Researcher: The target is a eukaryotic ACB domain-containing protein: MANTGCQVTARAAICRFARFSVSRFLINLYTMSLDERFNKAAENVKNLKSKPSDEDLLELYGLFKQATVGDVNTSAPGLLDLKGKAKWNAWNGRKGLSQDQAKEQYIAKADSLVSSLGLA

The starting binder is a nanobody, numbered sequentially along its chain: QVQLVESGGGLVQAGDSLTLSCAASGRTDRIDFMGWFRQHPGKEREFVASITVKNGRLYYADSVKGRFTISRDDVKNMVYLQMNSLKPEDTAVYYCAADEVGLPPYDPDFYDYWGQGTQVTVSS

Predicted starting complex, target first:
Amino acid sequence: MANTGCQVTARAAICRFARFSVSRFLINLYTMSLDERFNKAAENVKNLKSKPSDEDLLELYGLFKQATVGDVNTSAPGLLDLKGKAKWNAWNGRKGLSQDQAKEQYIAKADSLVSSLGLA
Amino acid sequence: QVQLVESGGGLVQAGDSLTLSCAASGRTDRIDFMGWFRQHPGKEREFVASITVKNGRLYYADSVKGRFTISRDDVKNMVYLQMNSLKPEDTAVYYCAADEVGLPPYDPDFYDYWGQGTQVTVSS
Repeated sequence: MANTGCQVTARAAICRFARFSVSRFLINLYTMSLDERFNKAAENVKNLKSKPSDEDLLELYGLFKQATVGDVNTSAPGLLDLKGKAKWNAWNGRKGLSQDQAKEQYIAKADSLVSSLGLA
Repeated sequence: QVQLVESGGGLVQAGDSLTLSCAASGRTDRIDFMGWFRQHPGKEREFVASITVKNGRLYYADSVKGRFTISRDDVKNMVYLQMNSLKPEDTAVYYCAADEVGLPPYDPDFYDYWGQGTQVTVSS
């Protein structure tokens, strides 16, 4: 059986399973894909024991938008919308990262926060 | 692009129950997180409860655990807050909120969409 070896590639490539490939199937059964790790990280952030700093929350926000949407696709908010500008700037600051790169960075940030703040 | 409309508020006695409803309409396909916040007179909005659309995970403020229940009807795009054993301290304007991002459920600054609020008054 040919092993796809797909750990959910750094590109938005489709992780393939060969239906007749037991080894490939078992490898994917035992390892979490990038998307599974990203979704788990997002769940963990929702369950931190204490509130992250506003800076950390904005970083997570920007990475999440870059990971799920890609580059910023909205106009900057008006000058009086300070919270909207902060969120937009966090997203825009990640412009150019691929969606997979943003997922990896999101996971790393989430794991760091779990380590420092603990899970509830 | 997303509109949220709360209903079900009113005046009740301490110990009573009340159900709030929130109808979501518009571009709701990307909403992952729906919930309730409340604002006491002169205070900032505080988290009450929320639900993750995709997996149904529930979150509650400690002050309402065991008394309030959040639920969702996916077909109608409705979120409900069943409030039991109401206390005068529960008197507030209750807001429905929604978010595409799924950040920590307790921070109102990270919810992009808000309803106009419904008043709940609990008299002793």

How does it sit?

Modeller: These structures are computed rather than measured, and every verdict on binding is likewise a prediction. The binder's CDR3 lays Val101, Leu103, Pro104 and Phe110 against a largely hydrophobic, helical patch that includes target Leu57, Tyr61 and Phe64. Around it, acidic binder residues pair with target Lys46, Lys51, Lys65, Lys83 and Lys87. This design is our first parent sequence.

Researcher: The first round is D32F+L103S+Y106F. Asp32 pairs with target Lys46, Leu103 rests on target Leu60 and Tyr61, and Tyr106 on target Lys51. Does the grip weaken or strengthen?

Modeller: It is predicted to weaken, and no reliable pose emerges. Losing both a salt bridge and a hydrophobic contact may explain it.

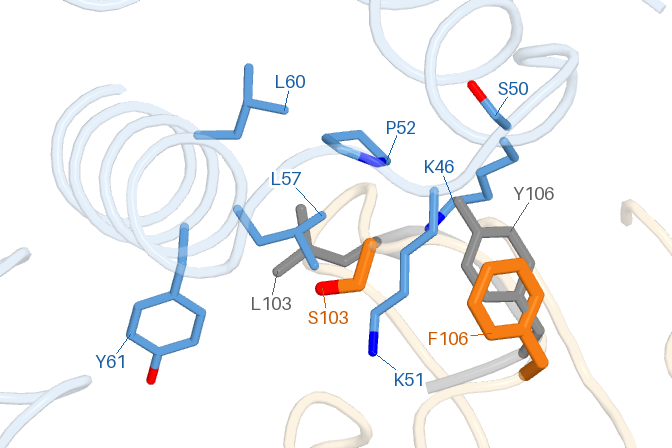
L103S and Y106F near target Lys51, Leu60 and Tyr61, with old side chains gray, new ones orange and target residues blue. The close-ups each come from a single predicted structure, whose polar contacts are dashed; the description keeps to bonds found in a majority of the models.

Researcher: In Y59F+P104K+P105T, Tyr59 and Pro105 lie against target Lys46, and Pro104 against target Val45 and Leu57. Does the binder attach better?

Modeller: No, less well in the prediction, with its placement uncertain. A lysine probably suits that nonpolar spot poorly.

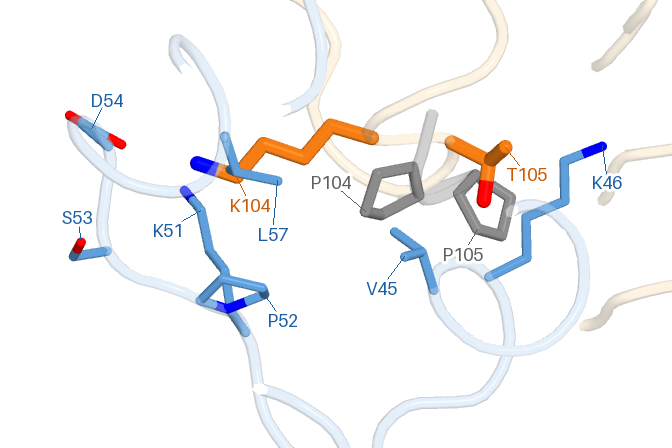
P104K and P105T, overlaid on the parent's pose, near target Val45, Lys46 and Leu57.

Researcher: F110D+D112Y replaces Phe110, which covers target Leu57, Leu58 and Tyr61, and Asp112, which pairs with target Lys87. Favourable or unfavourable?

Modeller: Unfavourable, as modelled, with no dependable pose. Burying a carboxylate where an aromatic ring sat is likely costly.

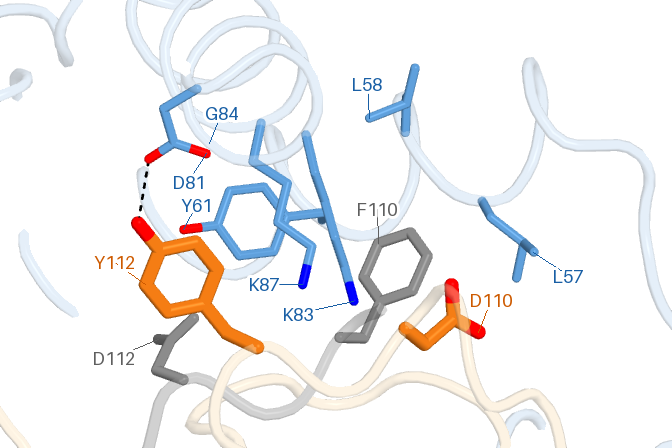
F110D and D112Y near target Leu57, Leu58, Tyr61 and Lys87.

Researcher: Take P105W+D109R+D112W. Pro105 touches target Lys46, while Asp109 and Asp112 pair with target Lys83 and Lys87. What happens to the grip?

Modeller: The computed grip weakens and the pose is unresolved. Arginine may repel the target lysines, and the tryptophans may be too bulky.

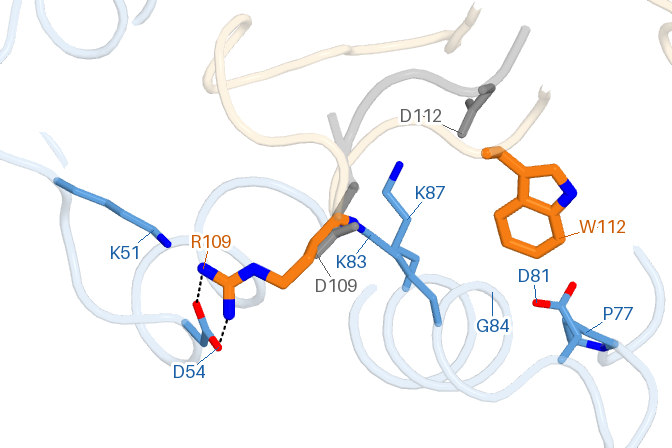
D109R and D112W near target Lys83 and Lys87.

Researcher: With F33L+Y59N+L103D, we change Phe33 and Tyr59, both against target Lys46, and Leu103, on target Leu60 and Tyr61. Is attachment better?

Modeller: No, it is expected to be poorer, and no pose is trustworthy. I suspect the charge at 103, though the edits cannot be separated.

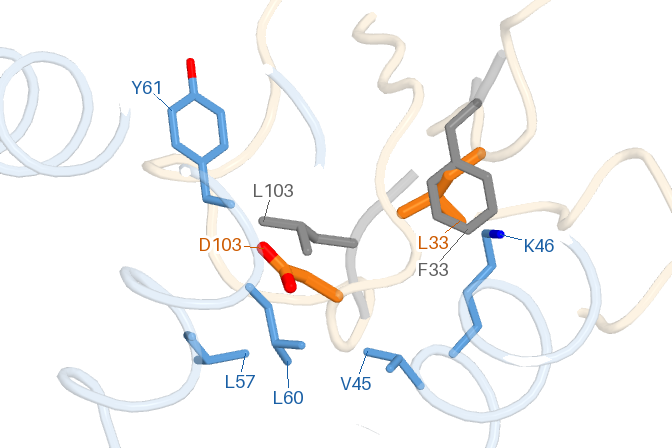
L103D and F33L near target Lys46, Leu60 and Tyr61.

Researcher: In T52Q+Y106W+D112Y, Thr52 grazes target Lys46, Tyr106 leans on target Lys51, and Asp112 pairs with target Lys87. Is that favourable?

Modeller: It is predicted to be unfavourable, without a settled pose. All three side chains grow, so crowding is possible.

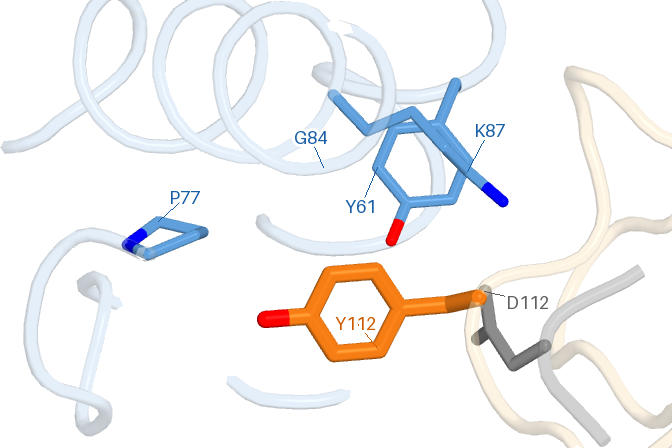
D112Y near target Tyr61 and Lys87.

Researcher: Next is L58P+G102P+P104A. The binder's Leu58 has no lasting contact, Gly102 brushes target Ala42 and Lys46, and Pro104 meets target Val45 and Leu57. Weaker or stronger?

Modeller: Stronger in the prediction, so this becomes the parent sequence. Pro102 nestles against target Lys46 and Phe64. Ala104 only skims target Leu57, which Leu103 now reaches, and Pro58 makes no stable contact. Proline at 102 may add surface and stiffen the loop, but the credit is shared.

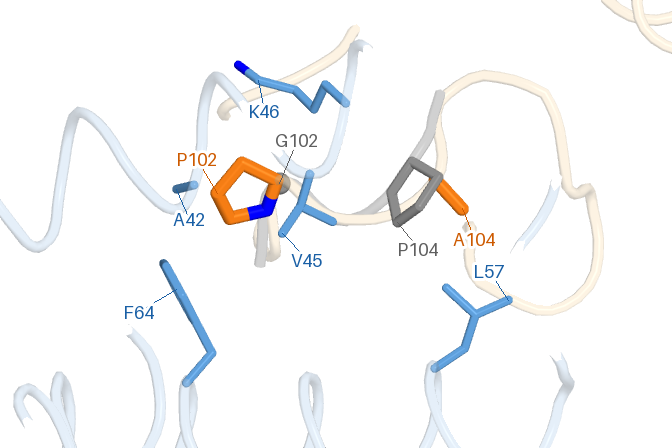
G102P and P104A near target Ala42, Val45, Lys46, Leu57 and Phe64.

Researcher: D32G+V101L changes Asp32, paired with target Lys46, and Val101, seated on target Tyr61 and Phe64. Does it attach better?

Modeller: No, modelled attachment is far worse, with no clear pose. The salt bridge is impossible with glycine, and leucine may overfill the valine's space.

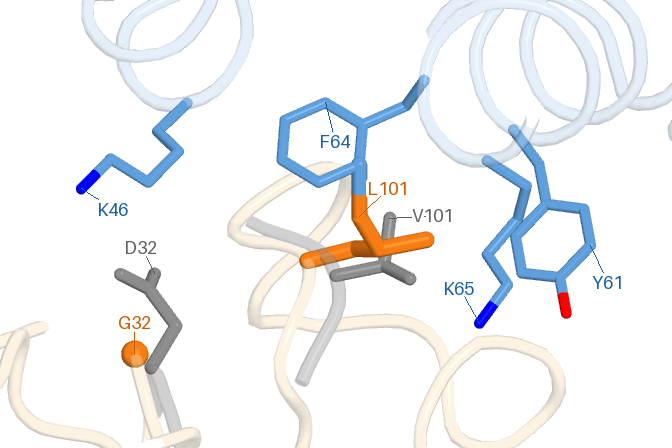
V101L and D32G near target Lys46, Tyr61 and Phe64.

Researcher: In Y59E+A104N, Tyr59 lies along target Lys46 and Ala104 skims target Leu57. Favourable or not?

Modeller: Unfavourable, by the prediction. Asn104 does contact target Leu57, but Glu59 holds no steady partner, and binder Arg57 loses its salt bridge to target Glu43. The tyrosine ring may serve that lysine better than an opposite charge does.

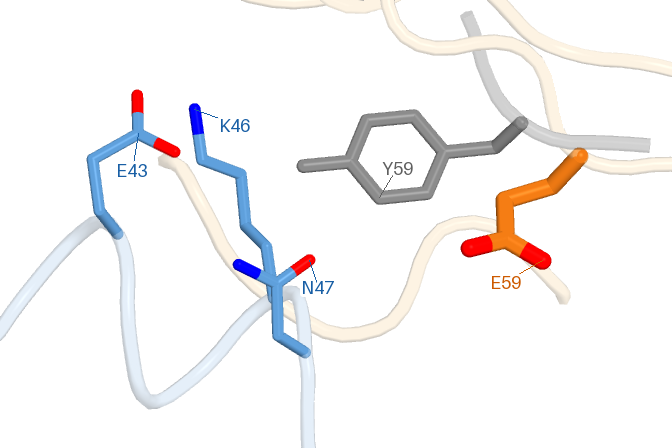
Y59E near target Glu43, Lys46 and Asn47.

Researcher: Consider V101I+F110A+D112E. Val101 sits on target Tyr61 and Phe64, Phe110 on target Leu57, Leu58 and Lys87, and Asp112 pairs with that lysine. Does the grip strengthen?

Modeller: It is predicted to weaken greatly, leaving the pose in doubt. Two edits are conservative, so the lost ring is my main suspect.

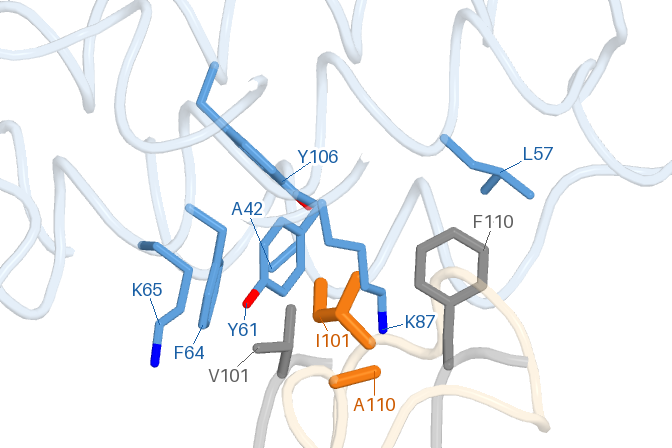
V101I and F110A near target Leu57, Tyr61, Phe64 and Lys87.

Researcher: For Y106L+D107G, binder Tyr106 rests on target Lys51, and Asp107 pairs with that lysine while lying near target Asp54. Any better attached?

Modeller: No, much less well as computed, with no credible pose. Losing the ring while adding a flexible glycine may unsettle the loop.

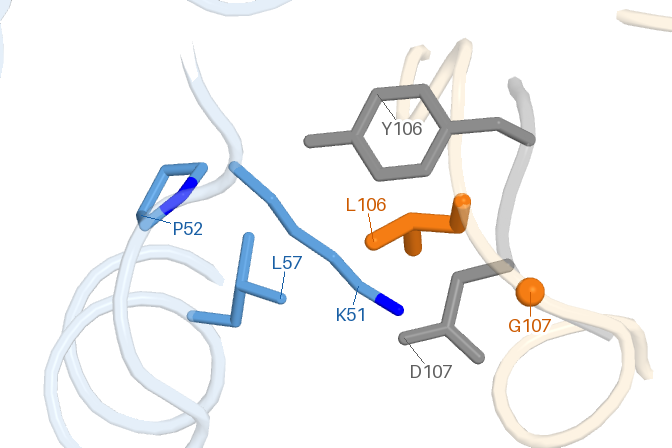
Y106L and D107G, overlaid on the parent's pose, near target Lys51, Pro52 and Leu57.

Researcher: Y59Q+P102Y replaces Tyr59, against target Lys46, and Pro102, against target Lys46 and Phe64. Is it favourable?

Modeller: The prediction is strongly unfavourable, and the binder finds no firm placement. Tyrosine may not fit where the compact proline sits.

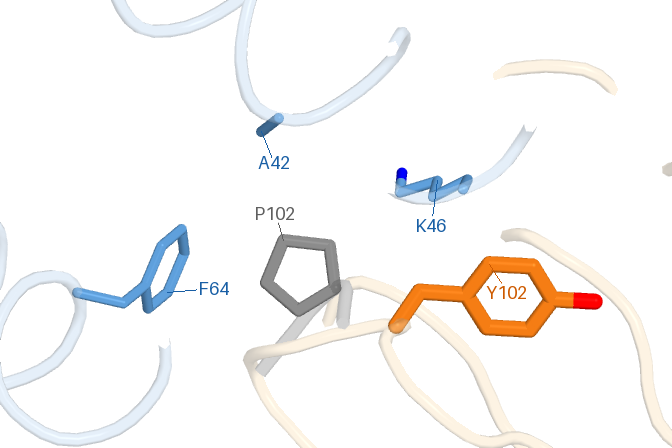
P102Y near target Ala42, Lys46 and Phe64.

Researcher: In F33L+D107N, Phe33 touches target Lys46, and Asp107 still sits between target Lys51 and Asp54. Does the grip weaken or strengthen?

Modeller: The predicted grip strengthens greatly, giving a new parent sequence. Leu33 keeps the lysine contact, while Asn107 lightly touches target Asp54 and Leu57. Pro102 gains target Ala42, and binder Arg57 trades its salt bridge with target Glu43 for packing against target Asn47, although Asp32 now lies near that glutamate. Relieving repulsion from target Asp54 may outweigh the lost pairing with target Lys51, but neither edit is tested alone.

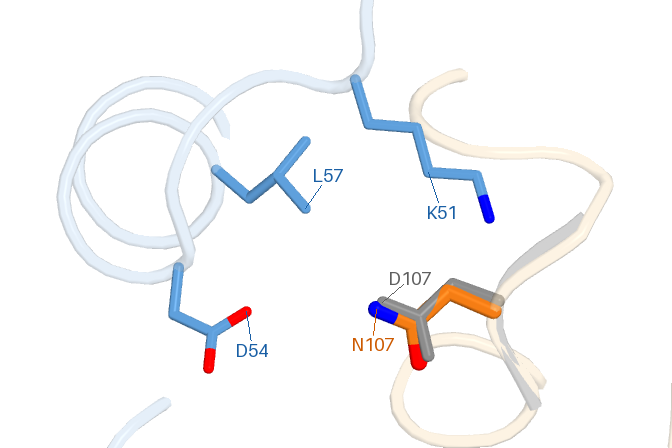
D107N near target Lys51, Asp54 and Leu57.

Researcher: Now D32N+T52D+N107D. Asp32 pairs with target Lys46 near target Glu43, Thr52 hydrogen-bonds to that lysine, and Asn107 grazes target Asp54 and Leu57. Does it attach better?

Modeller: No, less well in the model. Asn32 loses contact, and Leu33 leaves target Lys46. Asp52 and Asp107 pair with target Lys46 and Lys51, but lie near target Glu43 and Asp54 respectively. Salt bridges also return elsewhere, yet they apparently do not offset repulsion and lost packing.

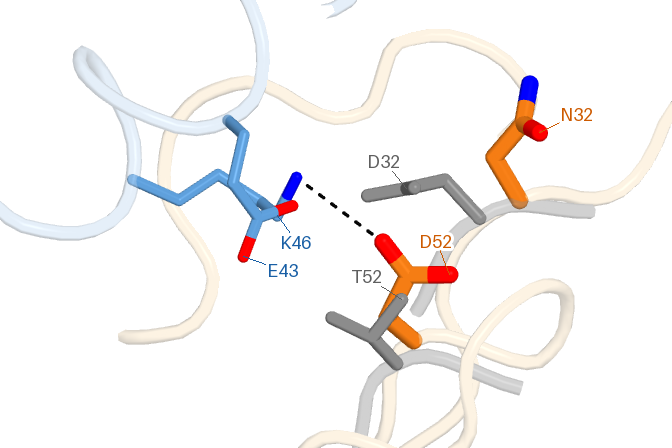
T52D and D32N near target Glu43 and Lys46.

Researcher: N107R+D112L changes Asn107, beside target Asp54 and Leu57, and Asp112, paired with target Lys87. Favourable or unfavourable?

Modeller: Markedly unfavourable, as predicted. Arg107 pairs with target Asp54 and lies against target Lys51, and Leu112 meets target Lys83 and Lys87. However, the pose shifts, and Asp32 and Leu33 both lose target Lys46. The new contacts may come at the expense of the overall fit.

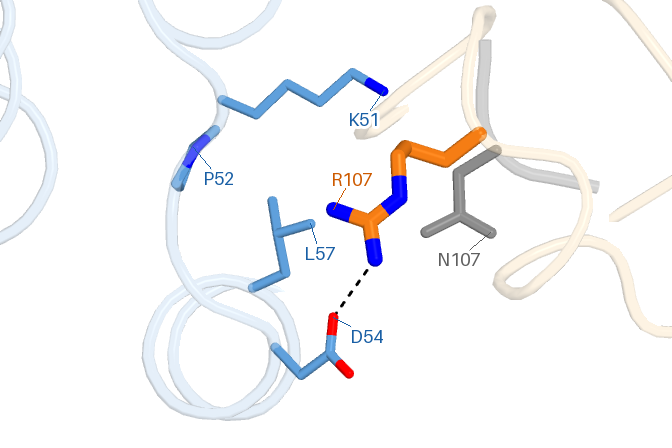
N107R near target Lys51, Asp54 and Leu57.

Researcher: With N55T+D99G, Asn55 hydrogen-bonds to target Glu43, while Asp99 has no regular partner. Weaker or stronger?

Modeller: Stronger, by the prediction, and both edits are kept. Neither new residue holds a contact, and Asp112 loses its salt bridge to target Lys87, so the contacts do not explain the gain.

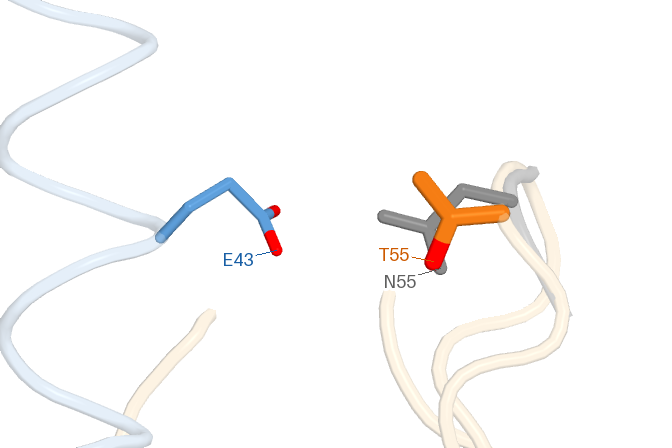
N55T near target Glu43.

Researcher: Which design is best overall?

Modeller: That one, with F33L+N55T+L58P+D99G+G102P+P104A+D107N. It is predicted to bind far better than the start, with a confidently modelled interface: QVQLVESGGGLVQAGDSLTLSCAASGRTDRIDLMGWFRQHPGKEREFVASITVKTGRPYYADSVKGRFTISRDDVKNMVYLQMNSLKPEDTAVYYCAAGEVPLAPYNPDFYDYWGQGTQVTVSS

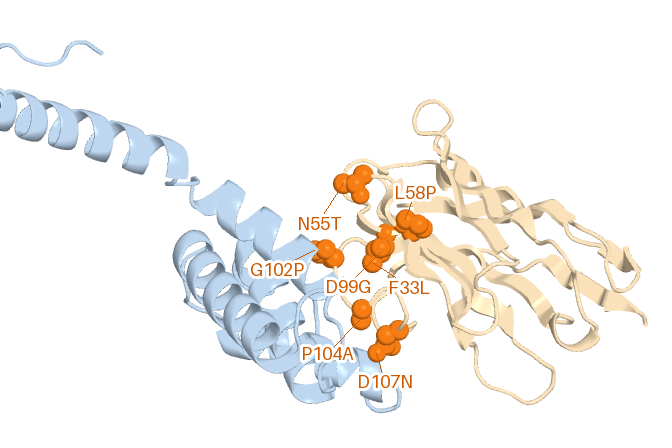
The final complex, with the target pale blue, the binder pale orange and side chains that differ from the start as orange spheres.

Researcher: What does this target want from a binder?

Modeller: The predictions favour a close nonpolar fit to target Leu57, Leu60, Tyr61 and Phe64, supplied by binder Val101, a compact Pro102, Leu103, a small Ala104 and aromatic Phe110. They favour surrounding target Lys46 with an acidic Asp32, a hydrogen bond from Thr52, and packing from Leu33, Tyr59 and Pro105. At the edges, binder Arg57 hydrogen-bonds to target Asn47, binder Tyr106 covers target Lys51, Asp109 pairs with target Lys83, and a neutral amide suits position 107.

They disfavour charge or extra bulk in the hydrophobic patch, losing the rings at 59 and 110, and adding salt bridges that bring like charges together or displace packing. Since every round combines edits, each preference for a single position remains an inference.